# Mutating a minibinder against a CBS domain-containing protein

A histidine on a β-strand marked the binding site of the target, a CBS domain-containing protein from Streptomycetaceae. It offered a ring for packing and a backbone for hydrogen bonds. Nearby lay a helix bearing a leucine and a glutamate, and a loop bearing a proline and a tyrosine.

Target sequence: MTTDVVTVEPYTSLTAVAACMREADVGCVLVISDDALHGLVTDRDIAVRVIAEGLIAGSITALEAASGDLVTVTPDTSLCEASTLMRDHALRRLPVVDEGRIVGLLSLGDIASTPHAQEVLIALNNAPANH

Starting binder, 78 residues: SAEVKEFIEDDNGIHAFLEYGPRKSKIYMRFVRNEDGSAEIASVRLLNAIGSKRLTRKEYPEVWRALHEAAEEILKQL

A model of the two together, with the target as the first chain:
Amino acid sequence: MTTDVVTVEPYTSLTAVAACMREADVGCVLVISDDALHGLVTDRDIAVRVIAEGLIAGSITALEAASGDLVTVTPDTSLCEASTLMRDHALRRLPVVDEGRIVGLLSLGDIASTPHAQEVLIALNNAPANH
Amino acid sequence: SAEVKEFIEDDNGIHAFLEYGPRKSKIYMRFVRNEDGSAEIASVRLLNAIGSKRLTRKEYPEVWRALHEAAEEILKQL
Repeated sequence: MTTDVVTVEPYTSLTAVAACMREADVGCVLVISDDALHGLVTDRDIAVRVIAEGLIAGSITALEAASGDLVTVTPDTSLCEASTLMRDHALRRLPVVDEGRIVGLLSLGDIASTPHAQEVLIALNNAPANH
Repeated sequence: SAEVKEFIEDDNGIHAFLEYGPRKSKIYMRFVRNEDGSAEIASVRLLNAIGSKRLTRKEYPEVWRALHEAAEEILKQL
């Protein structure tokens, strides 16, 4: 439920993406052009897809590193539905889209006081790391 | 056929945004110029209304052929 979302252009280098994450103190940026959400990049994506594969971050773009098969919600999506999506997809964040436009980012922290958040957290902590 | 809508050159090569085919599908590609002057496509993404999909040469050879021709045309302008 935060509307303070960091965005980058598709061609932004991952070095610049990481700098944006550090400066804005966020773990996720959205890849947007022409007001369309094309993907998102997390700090985990950079570690797992770039560093672990021996790639050079300066030569990889945001869109190339991004997850393009997105799970999103709308402003009308209930916290129960959102929690179920986070649990079922092992996700800590869901982009909030209204009529094709990004309007915010829903995080596990936004639902932290509900019983659903505990179920999601348990699922994330028990998920096989890199199986 | 692929119609180039814009392109930008930087240290990672040339980034192009195109429309492809009769449905005018939106495509992003990044390519570099080889030492012999030819274009080499590094990545291709179909841009959906939400999300995107990587298009590999093996699965989409006709698209890649059209994009290579477009990349060569861009190089003529540079």

Every structure and binding outcome described here was predicted by computation, and none was measured. Each design made one mutation in the incumbent, the best binder up to that point.

In the starting model, binder L47 and S52 met the histidine, target H38. Binder Y28, R30, S43 and R45 faced target L63 and E64 on the helix, while binder I8, H15 and F17 gathered around target Y11.

1. N48->K was evaluated for its effect on predicted binding, and the call was neutral. In a binder loop, N48 had only grazed target H38, and the lysine found no lasting partner. Binder S43 also lost its hydrogen bond to target E64, at no evident net cost. The starting design remained the incumbent.

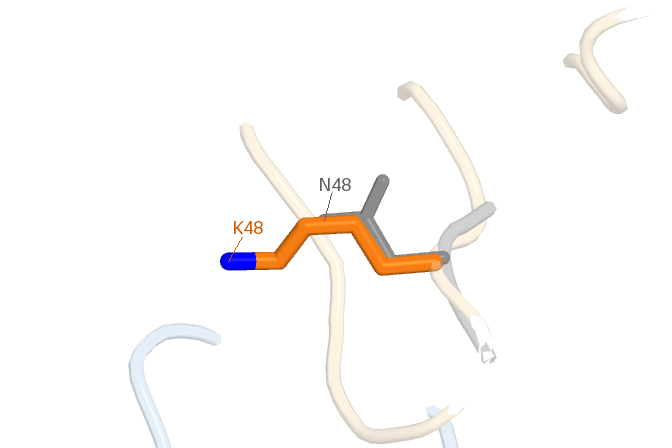
N48->K, with the old side chain gray and the new one orange; target residues, blue in close-ups, were too distant to draw here. Each close-up shows one of several predicted models, with close polar atoms joined by dashes; the discussion ignores those that don't recur across predictions.

2. With S52->P, the modelled association seemed to deteriorate sharply. From the binder's fifth strand, S52 had formed backbone hydrogen bonds with target H38 and G68 and rested against the histidine. The variant could not be placed reliably. Proline lacks an amide hydrogen and fits strands poorly, so it probably disrupted this pairing.

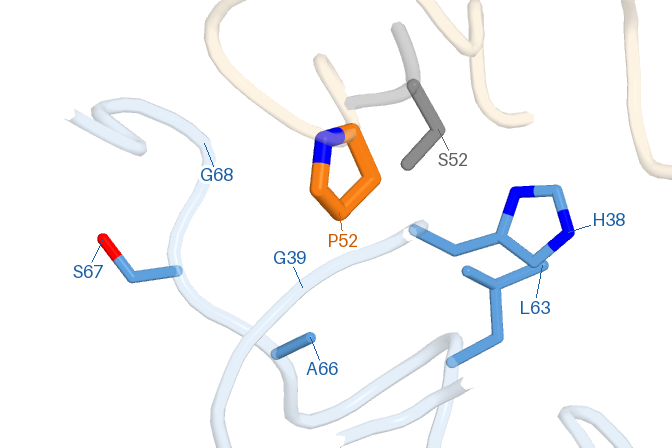
S52->P with target H38, G68 and neighboring residues.

3. Here Y28->K greatly lowered predicted binding. The tyrosine, on the binder's third strand, had lain against target L63, and no dependable complex emerged with lysine. A flexible, charged chain was likely a poor substitute for a broad ring beside a leucine.

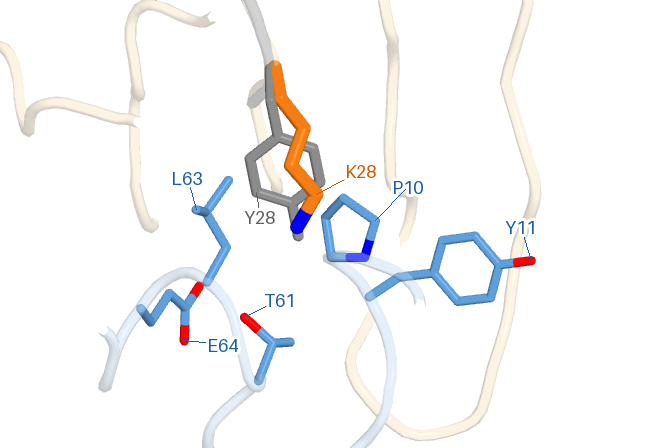
Y28->K overlaid on the incumbent's pose, near target P10, Y11 and L63.

4. R30->H was assessed, and the prediction was strongly unfavorable. R30, also on the binder's third strand, had formed a salt bridge with target E64. Histidine is shorter and mostly uncharged, which may explain why the variant's position on the target became uncertain.

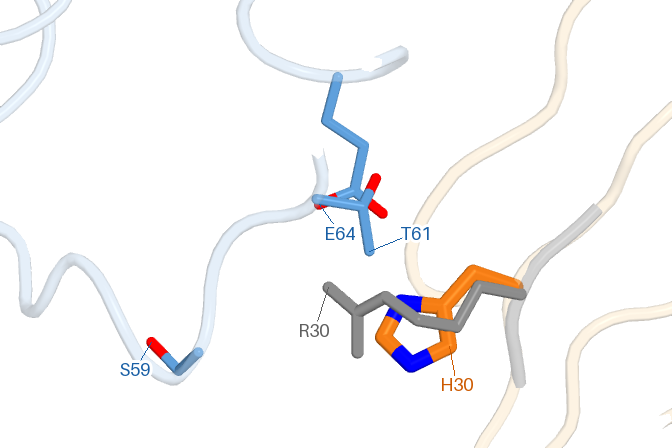
R30->H overlaid on the incumbent's pose, near target S59, T61 and E64.

5. With L47->S, the computed association seemed to weaken severely. L47, on the binder's fourth strand, had pressed against target H38. The variant had no trustworthy binding mode, plausibly because a small, polar serine could not cover the histidine as leucine had.

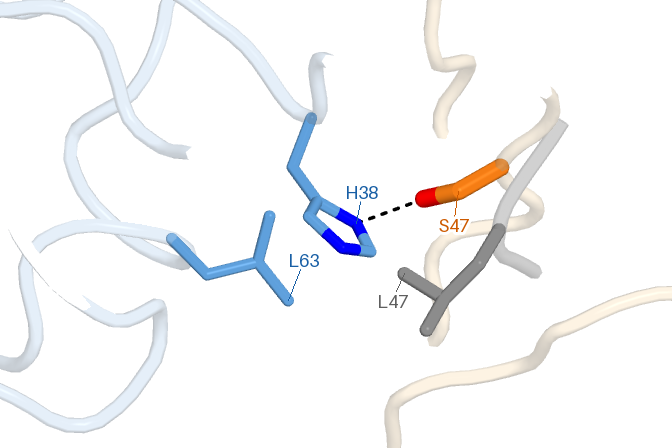
L47->S with target H38 and L63.

6. Here S52->G lowered expected binding steeply, leaving the complex poorly defined. Glycine could in principle have kept the backbone bonds to target H38 and G68. The result therefore suggested that the serine side chain mattered too, either by engaging H38 or by keeping the strand less flexible.

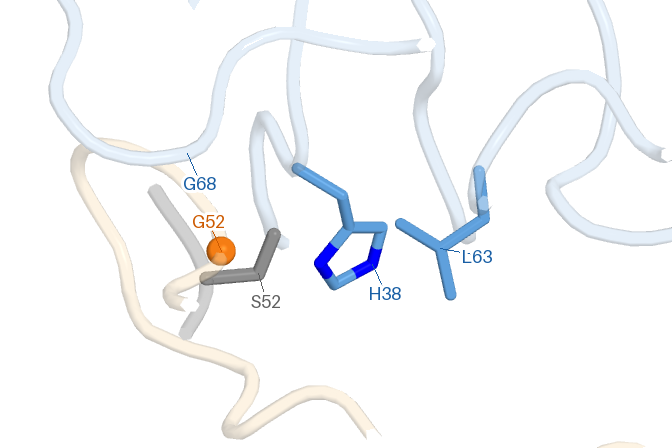
S52->G with target H38, L63 and G68.

7. I50->H was evaluated, and the computed call was heavily unfavorable. I50 had reached from a binder loop to target V97, whereas the variant could not be positioned with confidence. A polar ring probably suited that hydrophobic neighbor less well than a branched hydrocarbon did.

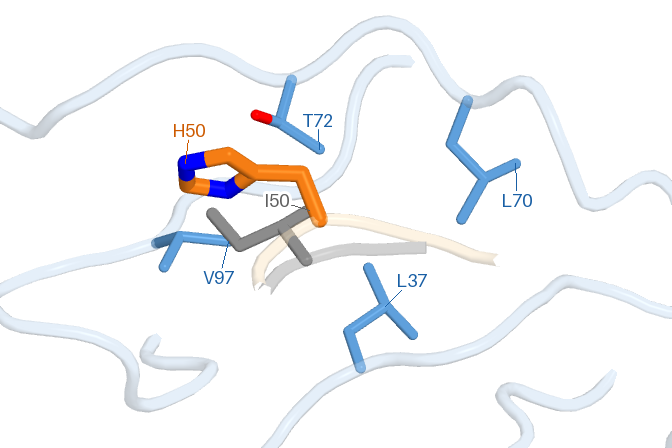
I50->H with target L37, L70, T72 and V97.

8. With R30->N, the predicted association seemed to deteriorate badly, and no credible arrangement remained. Asparagine can donate hydrogen bonds but has neither the reach nor the charge of arginine. Like histidine before it, it pointed to the value of the salt bridge with target E64.

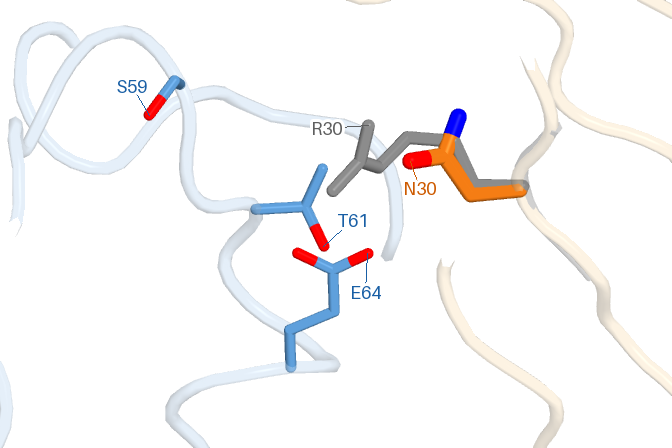
R30->N overlaid on the incumbent's pose, near target S59, T61 and E64.

9. Here A49->E raised predicted binding. This binder loop position only brushed target A36 and L37, both before and after, and neighboring binder I50 lost its contact with target V97. The contacts did not explain the gain. The design carrying E49 became the incumbent.

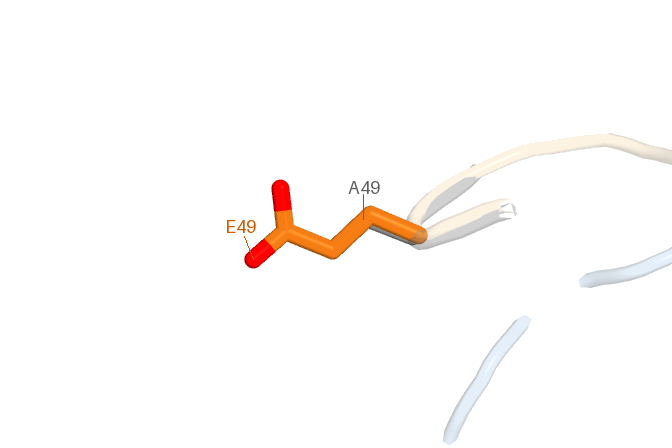
A49->E, with no target residue near enough to draw.

10. L47->Y was examined for its effect on modelled binding, and the call was strongly unfavorable. The leucine's fit against target H38 gave way to an unreliable complex. Tyrosine may have been too bulky where serine had been too small, suggesting a preference for a medium-sized nonpolar side chain.

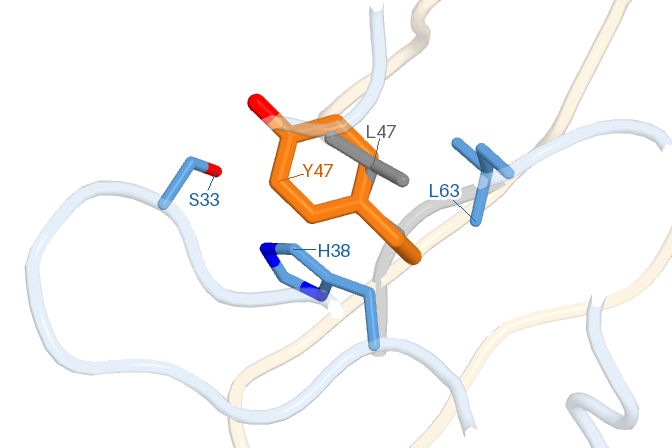
L47->Y overlaid on the incumbent's pose, near target S33, H38 and L63.

11. With Y28->R, the modelled association seemed to worsen greatly. No convincing placement replaced the one in which tyrosine had covered target L63. Arginine has a flat end group, but like lysine it presumably brought too much charge and flexibility to a nonpolar contact.

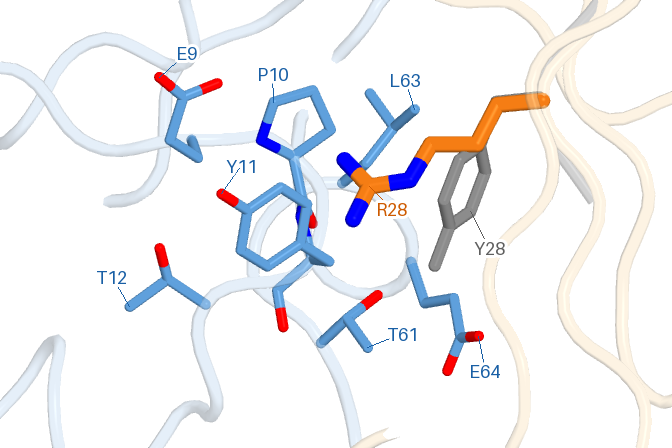
Y28->R overlaid on the incumbent's pose, near target P10, Y11, L63 and E64.

12. Here Y28->E sharply lowered computed binding, and the binder's placement was again uncertain. Repulsion from target E64 could not account for the whole series, since positive residues had also fared badly. Loss of the ring against target L63 was the simpler shared explanation.

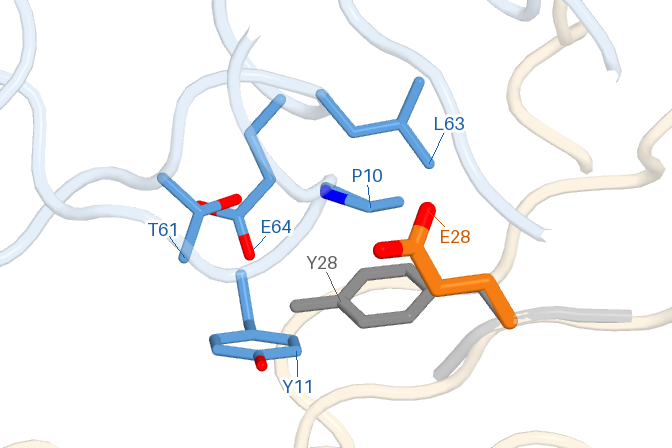
Y28->E overlaid on the incumbent's pose, near target P10, L63 and E64.

13. A42->I was evaluated, and the predicted effect was favorable. Neither residue at this position on the binder's fourth strand kept a contact with the target, so any benefit was probably indirect. Isoleucine favors β-structure and may have steadied the strand bearing binder S43, R45 and L47. The new incumbent carried A42->I/A49->E.

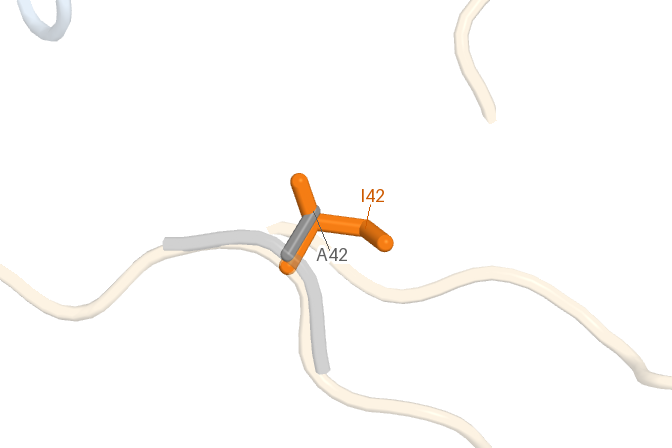
A42->I, with no target residue near enough to draw.

14. With G51->N, the predicted association seemed to deteriorate steeply. In the binder loop, asparagine kept glycine's backbone bond to target L37, added hydrogen bonds to the backbone of target G68 and D69, and leaned on G68. However, binder S52 lost its own backbone bond to G68. The added side chain may have displaced a better pairing.

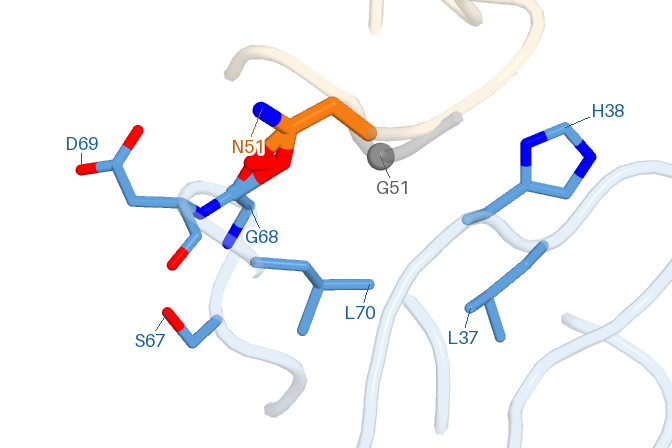
G51->N with target L37, H38, G68, D69 and their neighbors.

15. Here R45->F raised modelled binding. On the binder's fourth strand, arginine had hydrogen-bonded to the backbone of target L63 and E64 and touched L63. Phenylalanine gave up those bonds and lay against both residues, while the backbone of binder N48 gained a hydrogen bond to target H38. A rigid, nonpolar ring may have covered the helix at less cost than burying a charge. F45 joined I42 and E49 in the incumbent.

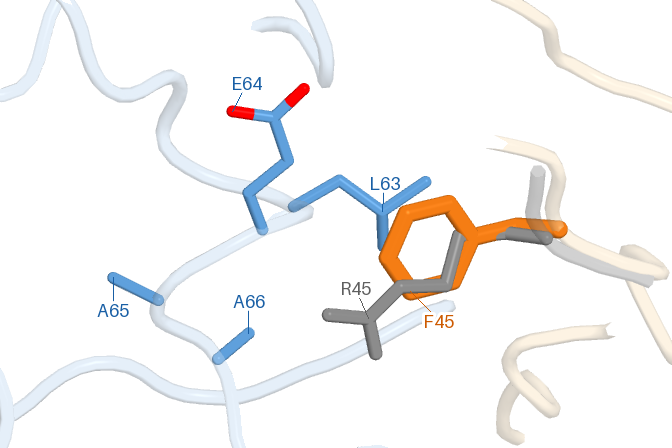
R45->F with target L63, E64, A65 and A66.

16. G51->N was evaluated on this new incumbent, and the computed call was unfavorable. The backbone bond to target L37 survived, and asparagine both contacted target G68 and L70 and hydrogen-bonded to their backbones. Meanwhile, binder Y28 lost target P10, binder I50 lost target L70, and binder N48 lost its bond to target H38. The setback was milder than before, but in both backgrounds a side chain here appeared to disturb other contacts.

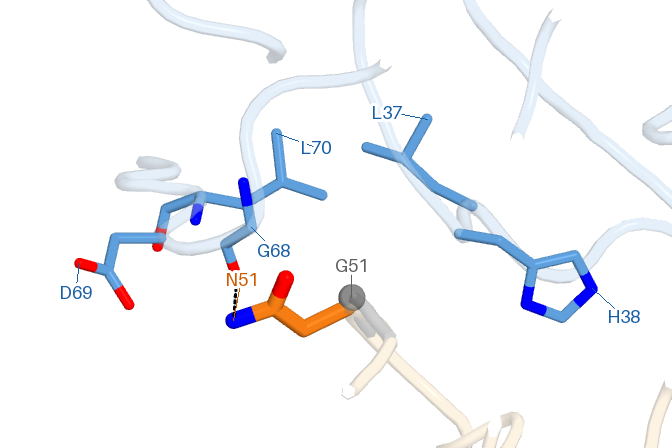
G51->N with target L37, H38, G68, D69 and L70.

The best design overall carried A42->I/R45->F/A49->E. Its predicted binding ranked far above that of the start, and its interface was modelled with confidence.

Final sequence: SAEVKEFIEDDNGIHAFLEYGPRKSKIYMRFVRNEDGSAEIISVFLLNEIGSKRLTRKEYPEVWRALHEAAEEILKQL

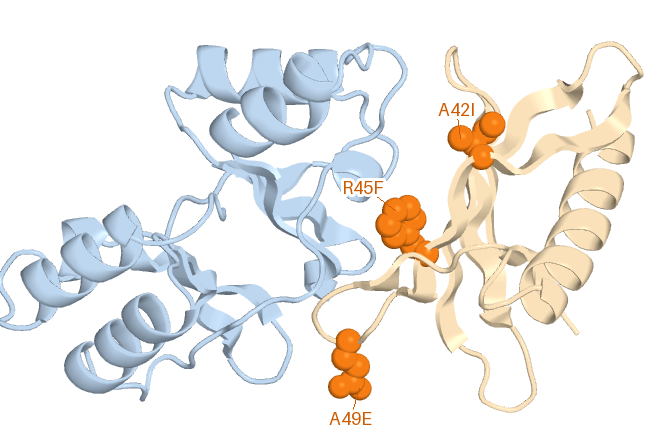
The final complex, with the target pale blue, the binder pale orange and the side chains of A42->I/R45->F/A49->E as orange spheres.

Around target H38, the predictions favored backbone pairing supported by close packing. That meant glycine at binder position 51 bonding with target L37, serine at binder 52 bonding with target H38 and G68, and aliphatic side chains at binder 47 and 50, which finally met target H38 and L70 respectively. At the helix, they favored aromatic rings at binder 28 and 45 over target L63, with a long, positive side chain at binder 30 for target E64. Binder I42 and E49 were also preferred, despite little or no direct contact. Binder I8, H15 and F17 still surrounded target Y11, but alternatives there went untested.

The predictions argued against charged residues at binder position 28, shorter neutral ones at 30, small polar or bulky aromatic ones at 47, and histidine at 50. They also disfavored proline or glycine at 52 and asparagine at 51, even though that asparagine made new hydrogen bonds.